# Mutating a minibinder against a DUF4157 domain-containing protein

A lone tryptophan, flanked by arginine and lysine side chains, marks one end of the site on the target, a DUF4157 domain-containing protein from candidate-phyla bacteria. The binder has 68 residues in three helices and meets the site mainly through helix 1.

Target sequence: MKLHFSYNIEKDIENFINGTRAVNSKKPTKFQTSFSEKYGDNFETEKVKAFIEGQYKINGFDVDKEIVAVEERWKITEPIFVERVEKIFGISYPAPIITVYLTHNERCTYNIRQNYFFVRIGSEFSNNTIMHELLHFYTWHAFGKKLLDEGLSKLAYNDVKESLTELLNLEFSDLLNGKRDEGYPQNQEMRTKIREIWQVKKDISTLIQKLVSETISTK

Starting binder: FQDLLDDDEVFFRFVNDLKVEIFEVEKTNASEEEKAAFWKEIEDKAFKFFKESGLSREDALEFLKELR

Here is the predicted structure of the unmutated complex.
């Protein structure tokens, strides 16, 4: 599997609209705040497009240059990460290409079914974001679909999925450029359990089984 | 709702944001009245999200049971 980096205005609009949905009004991004100062909370496609295109002129950024920058940061890391993650998860990724779209919004989304996700333009830690999202993609194909089919709730799966990025700190620290994957505050207990279990036995299937068992037991 | 949102990042984002709010409120010394008002706010957000997603009120109630 390899990443293909691209920019597409329709995808950038999609990421913004999806990223602003639901409870995001309590923690808006800087990009969303700037949009709202001009248009309020009216997230219509035409206004979002006009805002993005306006920011392009103000910033004077060359999209092709930004694509090259993220590609060059990822280039050396890709073969190391892909080999290691596929060994850990025990699968090859089922598609040859995952597309990474560049986006203006600090809040980046993903779509596993269509094999794409987002990375913020100009992020110094773009590789950390990429590895974080790729763990969600591998978790889904290795375990997630099967776990849901067998009756694990979406809420329980989401807690496991978001906690499992602790493996970046345990097995990929050499690729993190000194910045840990912190996770959500509500997931810190499970991330501690992941560290404890993994120290005893470095087997992903055993880890998942133990996390699922504990989640079911506490309900 | 379990069958309608397979690997839906928008739903998981909604869940994560709600859980951060719940986690923060649980760390406070809020009165029972303040907690009840908070949970009503959470319920209203859930009903709105599920309605906007084309999901039933029954789905939202099931979600809220599991969330609590």
């Amino acid at each position: 599997m390899k990443l293909h980096f691209s920019y597409n205005i329709e995808k950038d609009i999609e990421n913004f609209i999806n990223g602003t949905r639901a409870v995001n009004s309590k923690k808006p991004t800087k990009f969303q705040t700037s949009f709202s100062e001009k248009y309020g909370d009216n997230f219509e496609t035409e206004k979002v497009k006009a805002f993005i295109e306006g920011q392009y002129k103000i910033n004077g950024f060359d999209v092709d240059k930004e694509i090259v920058a993220v590609e060059e940061r990822w280039k050396i890391t890709e073969p190391i990460f892909v080999e290691r993650v596929e060994k850990i998860f025990g699968i090859s990724y089922p598609a040859p290409i995952i597309t990474v779209y560049l986006t203006h919004n600090e809040r980046c989304t993903y779509n596993i079914r269509q094999n794409y996700f987002f990375v913020r333009i100009g992020s110094e830690f773009s590789n950390n974001t990429i590895m974080h999202e790729l763990l969600h993609f591998y978790t889904w194909h290795a375990f997630g679909k099967k776990l849901l089919d067998e009756g694990l709730s979406k809420l329980a799966y989401n807690d496991v999925k978001e906690s499992l990025t602790e493996l970046l700190n345990l097995e990929f620290s050499d690729l993190l450029n000194g910045k840990r994957d912190e996770g959500y505050p509500q997931n810190q207990e499970m991330r501690t359990k992941i560290r404890e279990i993994w120290q005893v036995k470095k087997d992903i299937s055993t880890l998942i089984q133990k996390l699922v068992s504990e989640t079911i037991s506490t309900k | 709702f379990q069958d309608l949102l397979d690997d839906d990042e928008v739903f998981f984002r909604f869940v994560n944001d709600l859980k951060v709010e719940i986690f923060e409120v649980e760390k406070t010394n809020a009165s029972e009245e303040e907690k009840a008002a908070f949970w009503k706010e959470i319920e209203d957000k859930a009903f709105k999200f599920f309605k906007e997603s084309g999901l039933s009120r029954e789905d939202a109630l099931e979600f809220l049971k599991e969330l609590r």

Every structure and effect here is computed from a prediction of the interface, not measured. Each step applies its mutations to the incumbent, the best binder so far.

## Step 1

The first variant is p.Phe1Tyr + p.Asp7Glu + p.Glu21Met. Binder Asp7, in helix 1, rests on target Ile112 and Trp140, while Phe1 and Glu21 graze target Lys154 and Lys26, respectively. Grafting these mutations onto the starting design loosens its predicted grip, so they are dropped. None of the new residues holds a steady contact. Lost packing at position 7 may contribute.

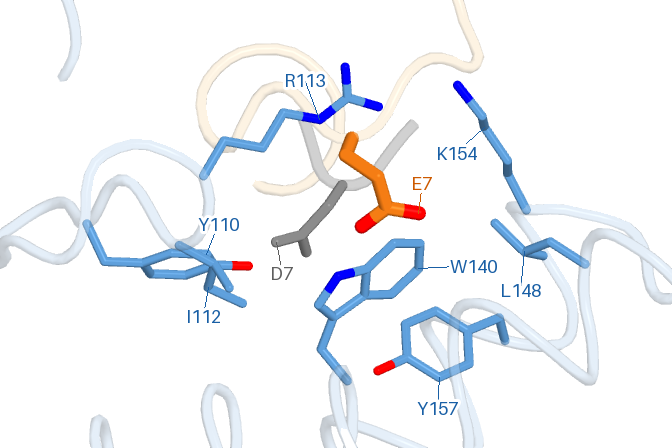
Close-up of p.Asp7Glu (old side chain gray, new orange) with target residues in blue, including Ile112, Arg113 and Trp140. These views use one predicted model apiece and draw its polar contacts as dashes; the discussion ignores those that don't recur across predictions.

## Step 2

Next comes p.Asp6Val + p.Asp7Glu + p.Ser53Glu. Binder Asp6 contacts target Arg113, Asp7 lies against target Ile112 and Trp140, and Ser53 in helix 2 hydrogen-bonds to target Arg21. The model suggests enhanced recognition, and this variant becomes the incumbent. Val6 settles against target Trp140 and Lys154, Glu7 pairs backbones with target Ile112, and Glu53 only brushes target Arg21. Valine plausibly suits the tryptophan's nonpolar face. Glu7 also appears in step 1, so it does not guarantee a gain.

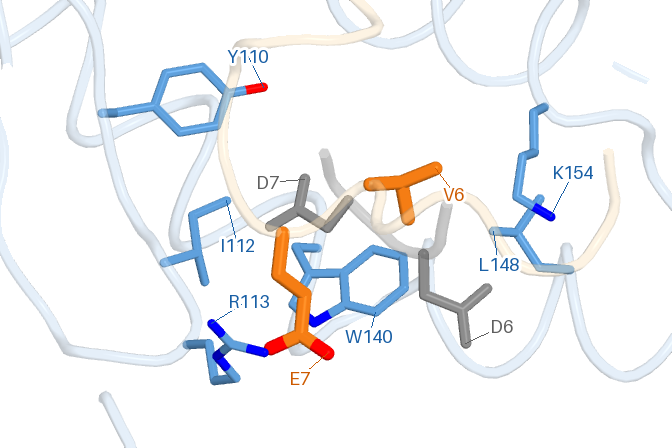
Mutations p.Asp7Glu and p.Asp6Val with target Ile112, Arg113, Trp140 and Lys154.

## Step 3

The set p.Glu9Thr + p.Phe14Leu + p.Glu24Tyr runs along helix 1. Binder Glu9 contacts target Thr109 and Tyr110, Phe14 skims target Ala22, and Glu24 forms a salt bridge with target Lys27. The result is predicted to be a far worse binder. Thr9 keeps the backbone pairing with target Tyr110 but loses a further hydrogen bond to that backbone, and Tyr24 trades the salt bridge for contact with target Pro185. Losing either carboxylate could be responsible.

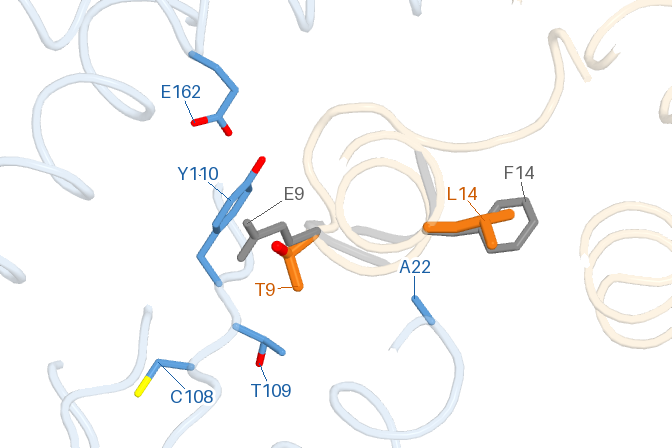
Mutations p.Glu9Thr and p.Phe14Leu with target Ala22, Thr109 and Tyr110.

## Step 4

In p.Glu9His + p.Phe11Pro + p.Arg68Ser, binder Glu9 again leaves its place by target Tyr110. Phe11 leans on target Lys154, and Arg68 has no lasting partner. Carrying these mutations, the binder is expected to be far weaker than the incumbent. No reliable pose emerges, so contacts cannot explain this, although proline lacks an amide hydrogen and may distort helix 1.

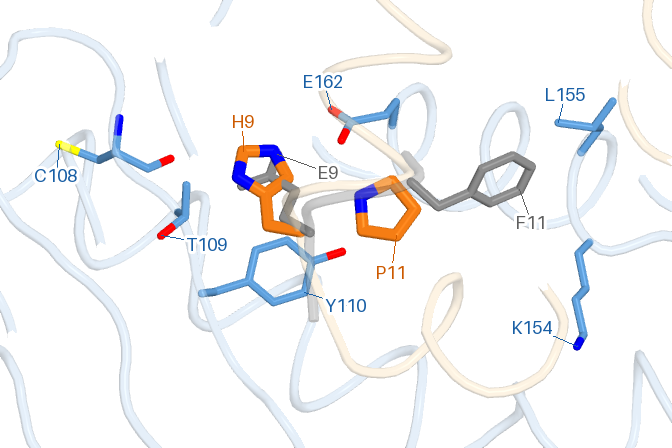
Mutations p.Glu9His and p.Phe11Pro with target Thr109, Tyr110, Lys154 and Leu155.

## Step 5

This step tests p.Val6Ile + p.Arg13Val + p.Glu41Lys. Binder Val6 touches target Trp140 and Lys154, Arg13 lies along target Arg107 and bonds to the target Cys108 backbone, and Glu41 grazes target Lys26. Modelled target engagement is sharply reduced, and the binder's placement is uncertain. Valine cannot reproduce arginine's side-chain hydrogen bond, which is one possible cause.

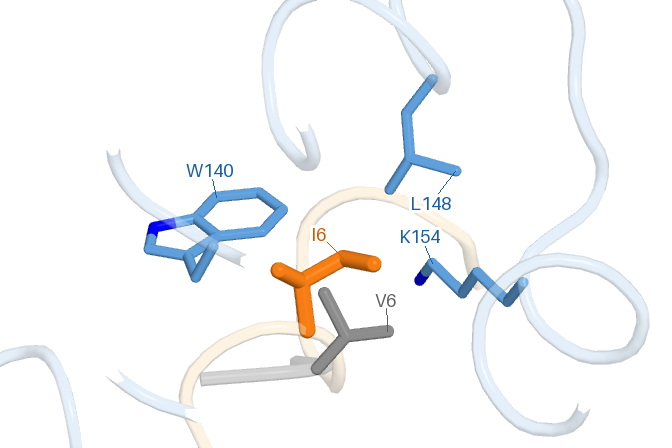
Mutation p.Val6Ile with target Trp140, Leu148 and Lys154.

## Step 6

The mutations are p.Glu7Tyr + p.Glu9Lys + p.Phe23Leu. Binder Glu7 and Glu9 pair backbones with target Ile112 and Tyr110, and Phe23 covers target Pro185 and Gln186. Predicted affinity falls steeply. Tyr7 finds no stable partner, Lys9 bridges to target Glu14, and Leu23 keeps only target Pro185. Both backbone pairings vanish, as does the salt bridge from binder Asp17 to target Arg107, suggesting that helix 1 shifts.

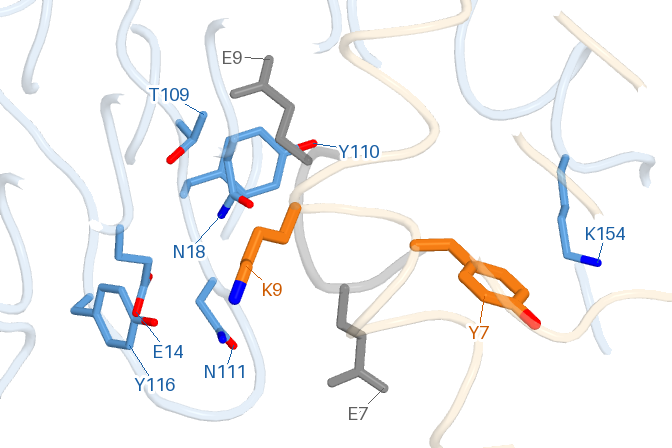
Mutations p.Glu9Lys and p.Glu7Tyr with target Glu14, Tyr110 and Asn111.

## Step 7

With p.Gln2Ala + p.Leu5Asp + p.Glu52Leu, two mutations fall in the N-terminal loop. The backbone of binder Gln2 bonds to target Lys154, while Leu5 and Glu52 lightly touch target Arg113 and Arg21. Adding these mutations improves the predicted grip, giving a new incumbent. Asp5 forms a salt bridge with target Arg113, Ala2 makes only glancing contact, and Leu52 has no steady partner. The charge pair probably helps reseat the loop, where binder Phe1, Asp3 and Leu4 now engage the target, though no variant isolates it.

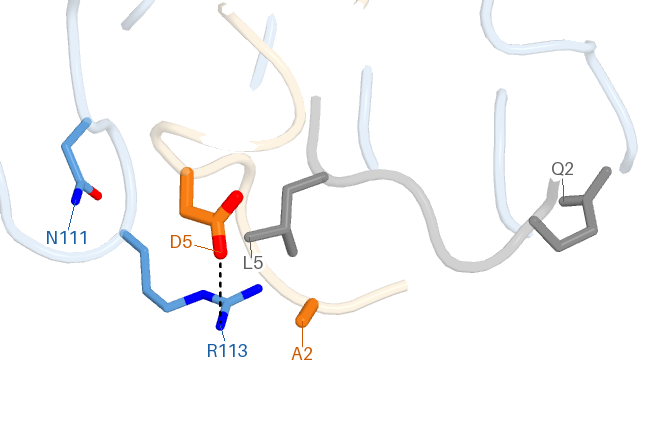
Mutations p.Leu5Asp and p.Gln2Ala with target Asn111 and Arg113, the old binder overlaid on the new pose.

## Step 8

Next is p.Asp5Glu + p.Phe23Val + p.Glu53Asp. Binder Asp5 and Glu53 currently bridge to target Arg113 and Arg21, and Phe23 spans target Pro185 and Gln186. In the prediction, this makes for a far worse binder. Both salt bridges survive, but Glu5 loses the packing against target Arg113, and Val23 misses target Pro185. Close fit seems to matter alongside charge.

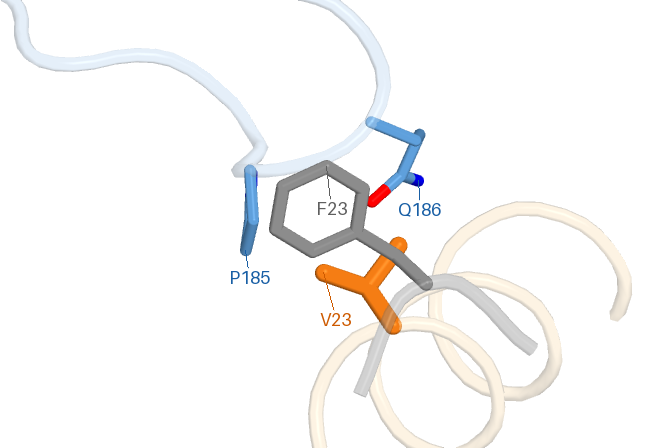
Mutation p.Phe23Val with target Pro185 and Gln186.

## Step 9

The variant is p.Asp3Gln + p.Val6Tyr + p.Glu24Ile. Binder Asp3 hydrogen-bonds to target Arg113 and Trp140, Val6 now sits on target Asn18, and Glu24 has no regular contact. This binder is predicted to be much weaker than the incumbent. Gln3 loses those bonds, Ile24 stays unengaged, and Tyr6 lies against target Trp140, Leu148 and Lys154. Its bulky ring may displace the loop.

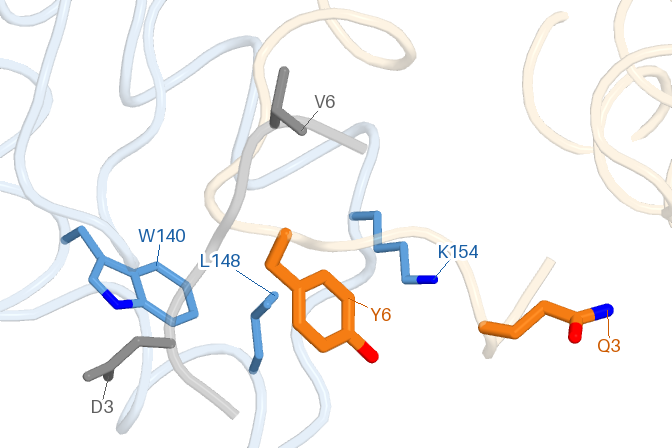
Mutations p.Val6Tyr and p.Asp3Gln with target Trp140, Leu148 and Lys154, the old binder overlaid on the new pose.

## Step 10

This step makes p.Ala2Lys + p.Glu9Asp + p.Glu53Ser. Binder Ala2 brushes target Arg113 and Trp140, Glu9 rests on target Thr109 and Tyr110, and Glu53 bridges to target Arg21. Computed engagement is comparable, and the incumbent stays. Lys2 bonds through its backbone to target Lys154, Asp9 keeps the packing and bonds to the target Tyr110 backbone, and Ser53 hydrogen-bonds to target Arg21. Position 9 appears to accept either acid.

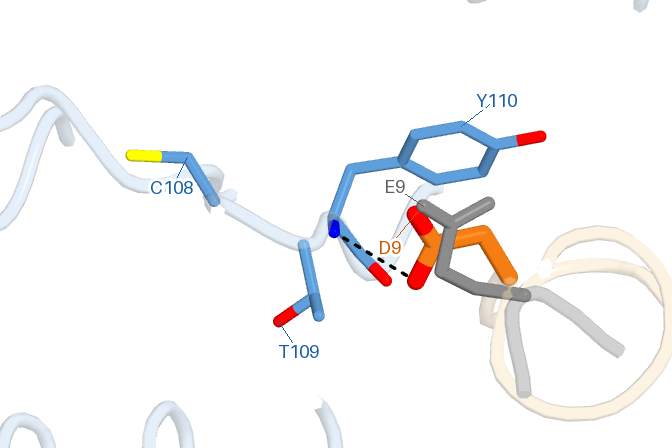
Mutation p.Glu9Asp with target Cys108, Thr109 and Tyr110.

## Step 11

Three side chains shrink in p.Phe1Ile + p.Phe14Ile + p.Val20Ala. Binder Phe1 lies on target Leu148 and Lys154, Phe14 on target Ala22, and Val20 on target Tyr184 and Pro185. The modelled grip loosens. Ile14 spreads across target Arg21 to Val23, but Ile1 loses target Lys154, and Ala20 offers only a backbone bond to target Gln186. Thinner packing at both ends of the site is a plausible cause.

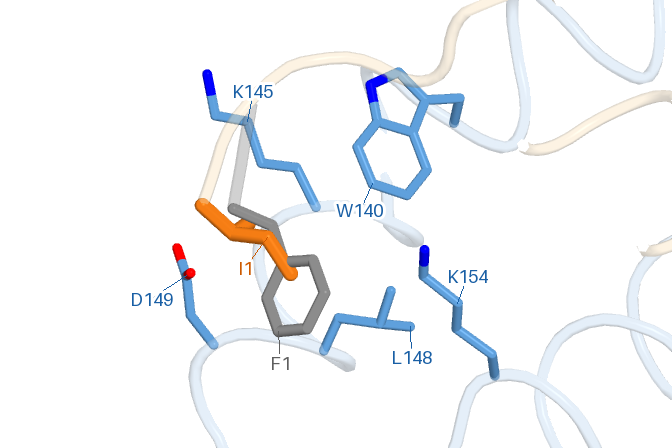
Mutation p.Phe1Ile with target Lys145, Leu148, Asp149 and Lys154.

## Step 12

The set is p.Phe1Leu + p.Phe11Gln + p.Leu52Val. Besides its packing, binder Phe1 bonds through its backbone to target Lys145 and Asp149. Phe11 now meets target Leu155, and Leu52 is unengaged. The model suggests greatly hindered recognition. Leu1 retains only the bond to target Lys145, Gln11 merely skims target Lys154, and Val52 adds no contact. Both rings probably supply useful hydrophobic cover.

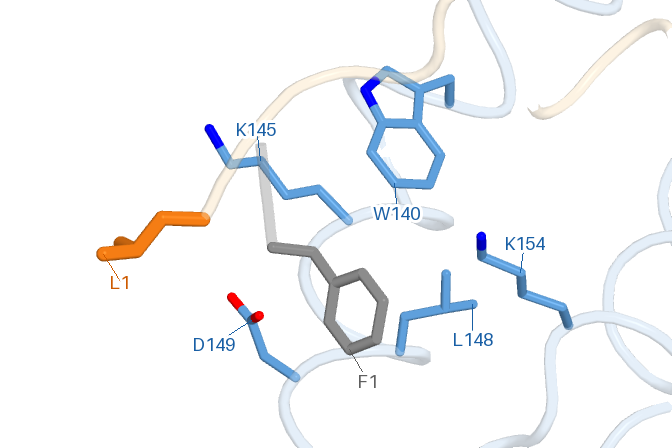
Mutation p.Phe1Leu with target Lys145, Leu148, Asp149 and Lys154.

## Step 13

Next comes p.Phe1Met + p.Asp3Ile + p.Lys19Leu. Binder Phe1 covers target Leu148 and Lys154, Asp3 bonds to target Arg113 and Trp140, and Lys19 pairs with target Asp159. These mutations make for a far worse predicted binder. Met1 holds no steady contact, Ile3 only grazes the surface, and Leu19 still touches target Gln186 but cannot form a salt bridge. The loop's release and the lost charge pair may both contribute.

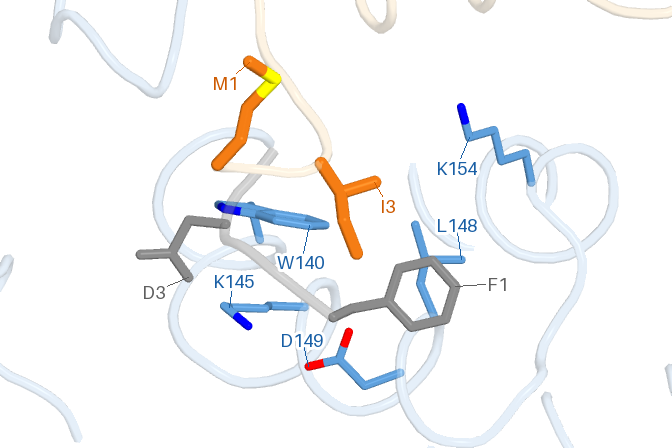
Mutations p.Asp3Ile and p.Phe1Met with target Trp140, Lys145 and Asp149, the old binder overlaid on the new pose.

## Step 14

The variant is p.Leu4Val + p.Phe23Tyr + p.Phe49Trp. Binder Leu4 nestles against target Ile112 and Trp140 and pairs backbones with target Ile112 and Arg113. Phe23 covers target Pro185 and Gln186, and Phe49 brushes target Arg21. The binder is expected to be weaker. Tyr23 preserves its contacts and Trp49 leans on target Arg21, but Val4 has only a backbone bond to target Lys154. Position 4 is therefore the likeliest cause.

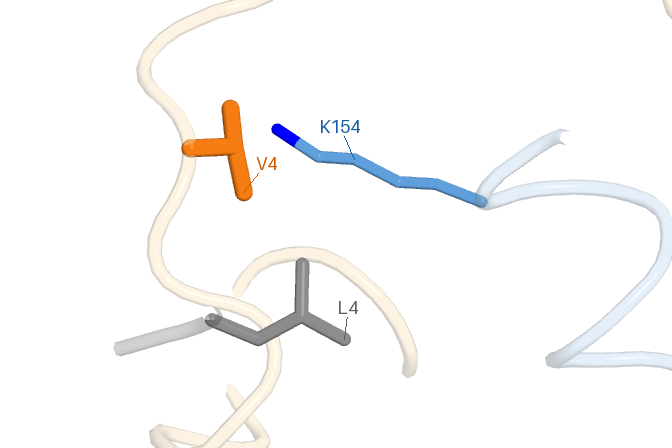
Mutation p.Leu4Val with target Lys154, the old binder overlaid on the new pose.

## Step 15

In p.Asp5Trp + p.Asp8Tyr + p.Asp17Leu, the outgoing aspartates form salt bridges with target Arg113, Lys154 and Arg107, respectively. Predicted engagement is greatly reduced. Neither aromatic residue finds a lasting partner, and Leu17 just reaches target Ala22 and Val23. This basic surface apparently prefers complementary charge to added bulk.

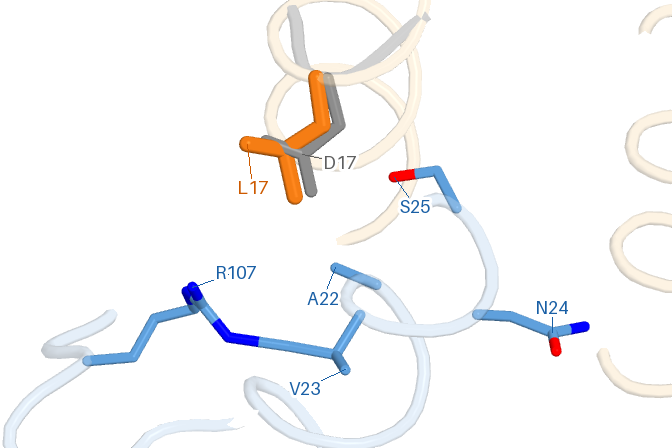
Mutation p.Asp17Leu with target Ala22, Val23, Asn24 and Arg107.

## Step 16

This step tests p.Val10Tyr + p.Asp17Trp + p.Leu67Phe. Binder Val10 touches target Asn18 and Arg21, Asp17 contacts target Asn24 and Arg107, and Leu67 in helix 3 grazes target Leu155. Computed affinity drops markedly. Tyr10 hydrogen-bonds to target Asn18 and Phe67 rests on target Leu155, but Trp17 only skims target Val23. As in step 15, the missing salt bridge to target Arg107 is a suspect.

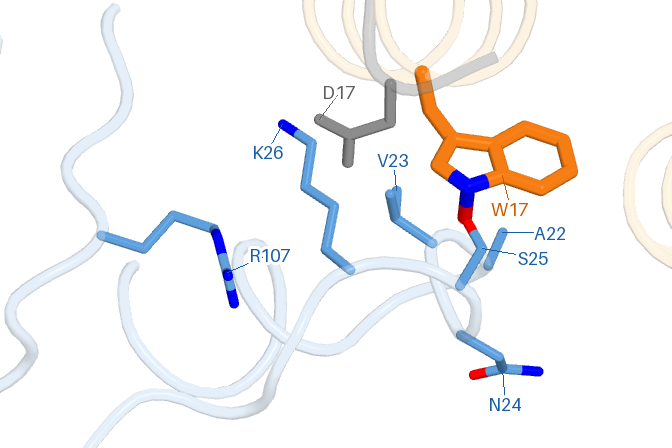
Mutation p.Asp17Trp with target Val23, Asn24 and Arg107.

## Step 17

The mutations are p.Asp8Arg + p.Glu9Leu + p.Glu21Tyr. Binder Asp8 pairs with target Lys154, Glu9 lies on target Thr109 and Tyr110, and Glu21 bonds to target Asn24 and Lys26. Grafting them onto the incumbent greatly loosens its predicted grip. The pose is too uncertain to assign contacts, but removing three acids and adding an arginine plausibly disfavors this basic site.

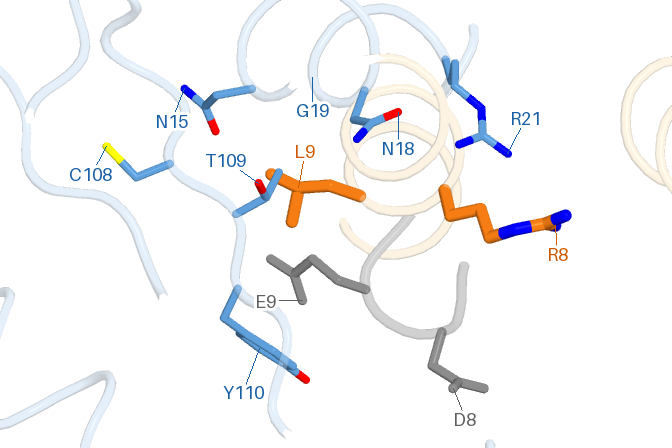
Mutations p.Glu9Leu and p.Asp8Arg with target Asn18, Arg21, Thr109 and Tyr110, the variant overlaid on the earlier design's pose.

## Step 18

The set is p.Asp3Gly + p.Val20Thr + p.Lys48Glu. Binder Asp3 bonds to target Arg113 and Trp140, Val20 meets target Tyr184 and Pro185, and Lys48 brushes target Val23. The model suggests hindered recognition. Gly3 loses the hydrogen bonds, Thr20 gives up target Tyr184 while bonding to target Gln186, and Glu48 has no stable partner. A looser loop and reduced nonpolar packing could each matter.

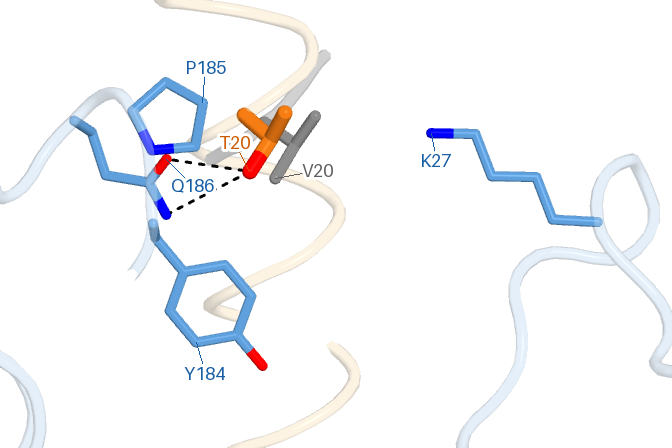
Mutation p.Val20Thr with target Tyr184, Pro185 and Gln186.

## What the target wants

The best design is the incumbent from step 7, predicted to be far better than the start, with a confidently modelled interface. It carries p.Gln2Ala + p.Leu5Asp + p.Asp6Val + p.Asp7Glu + p.Glu52Leu + p.Ser53Glu.

Final binder: FADLDVEDEVFFRFVNDLKVEIFEVEKTNASEEEKAAFWKEIEDKAFKFFKLEGLSREDALEFLKELR

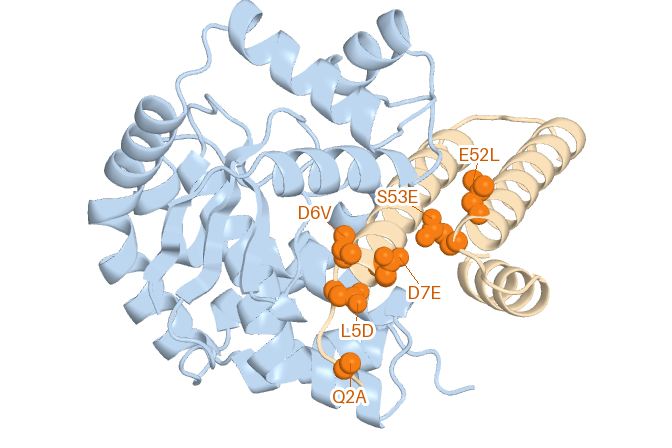
The final complex, with the target pale blue, the binder pale orange and side chains that differ from the start as orange spheres.

Because mutations come in groups, preferences at single positions are inferences. The predictions favor an N-terminal loop fitted around target Trp140 and its neighbors, with phenylalanine at binder position 1, leucine at 4 and aspartates at 3 and 5, followed by a compact valine at 6.

They also favor acids facing the target's basic residues: binder Asp5 with target Arg113, Glu7 with target Arg21, Asp8 with target Lys154, Asp17 with target Arg107, and Glu21 with target Lys26. Binder Lys19 supplies the opposite pairing with target Asp159, and position 9 does best as glutamate or aspartate. Nonpolar packing comes from binder Phe11 on target Leu155, and from binder Val20 and Phe23 over target Tyr184 to Gln186. Binder Phe12 and Asn16 also sit in the interface but are untested, while positions 2 and 53 seem tolerant.

The predictions disfavor replacing the interface acids with hydrophobic or basic residues, shrinking the nonpolar side chains at binder positions 1, 4, 11, 20 and 23, and placing proline within helix 1.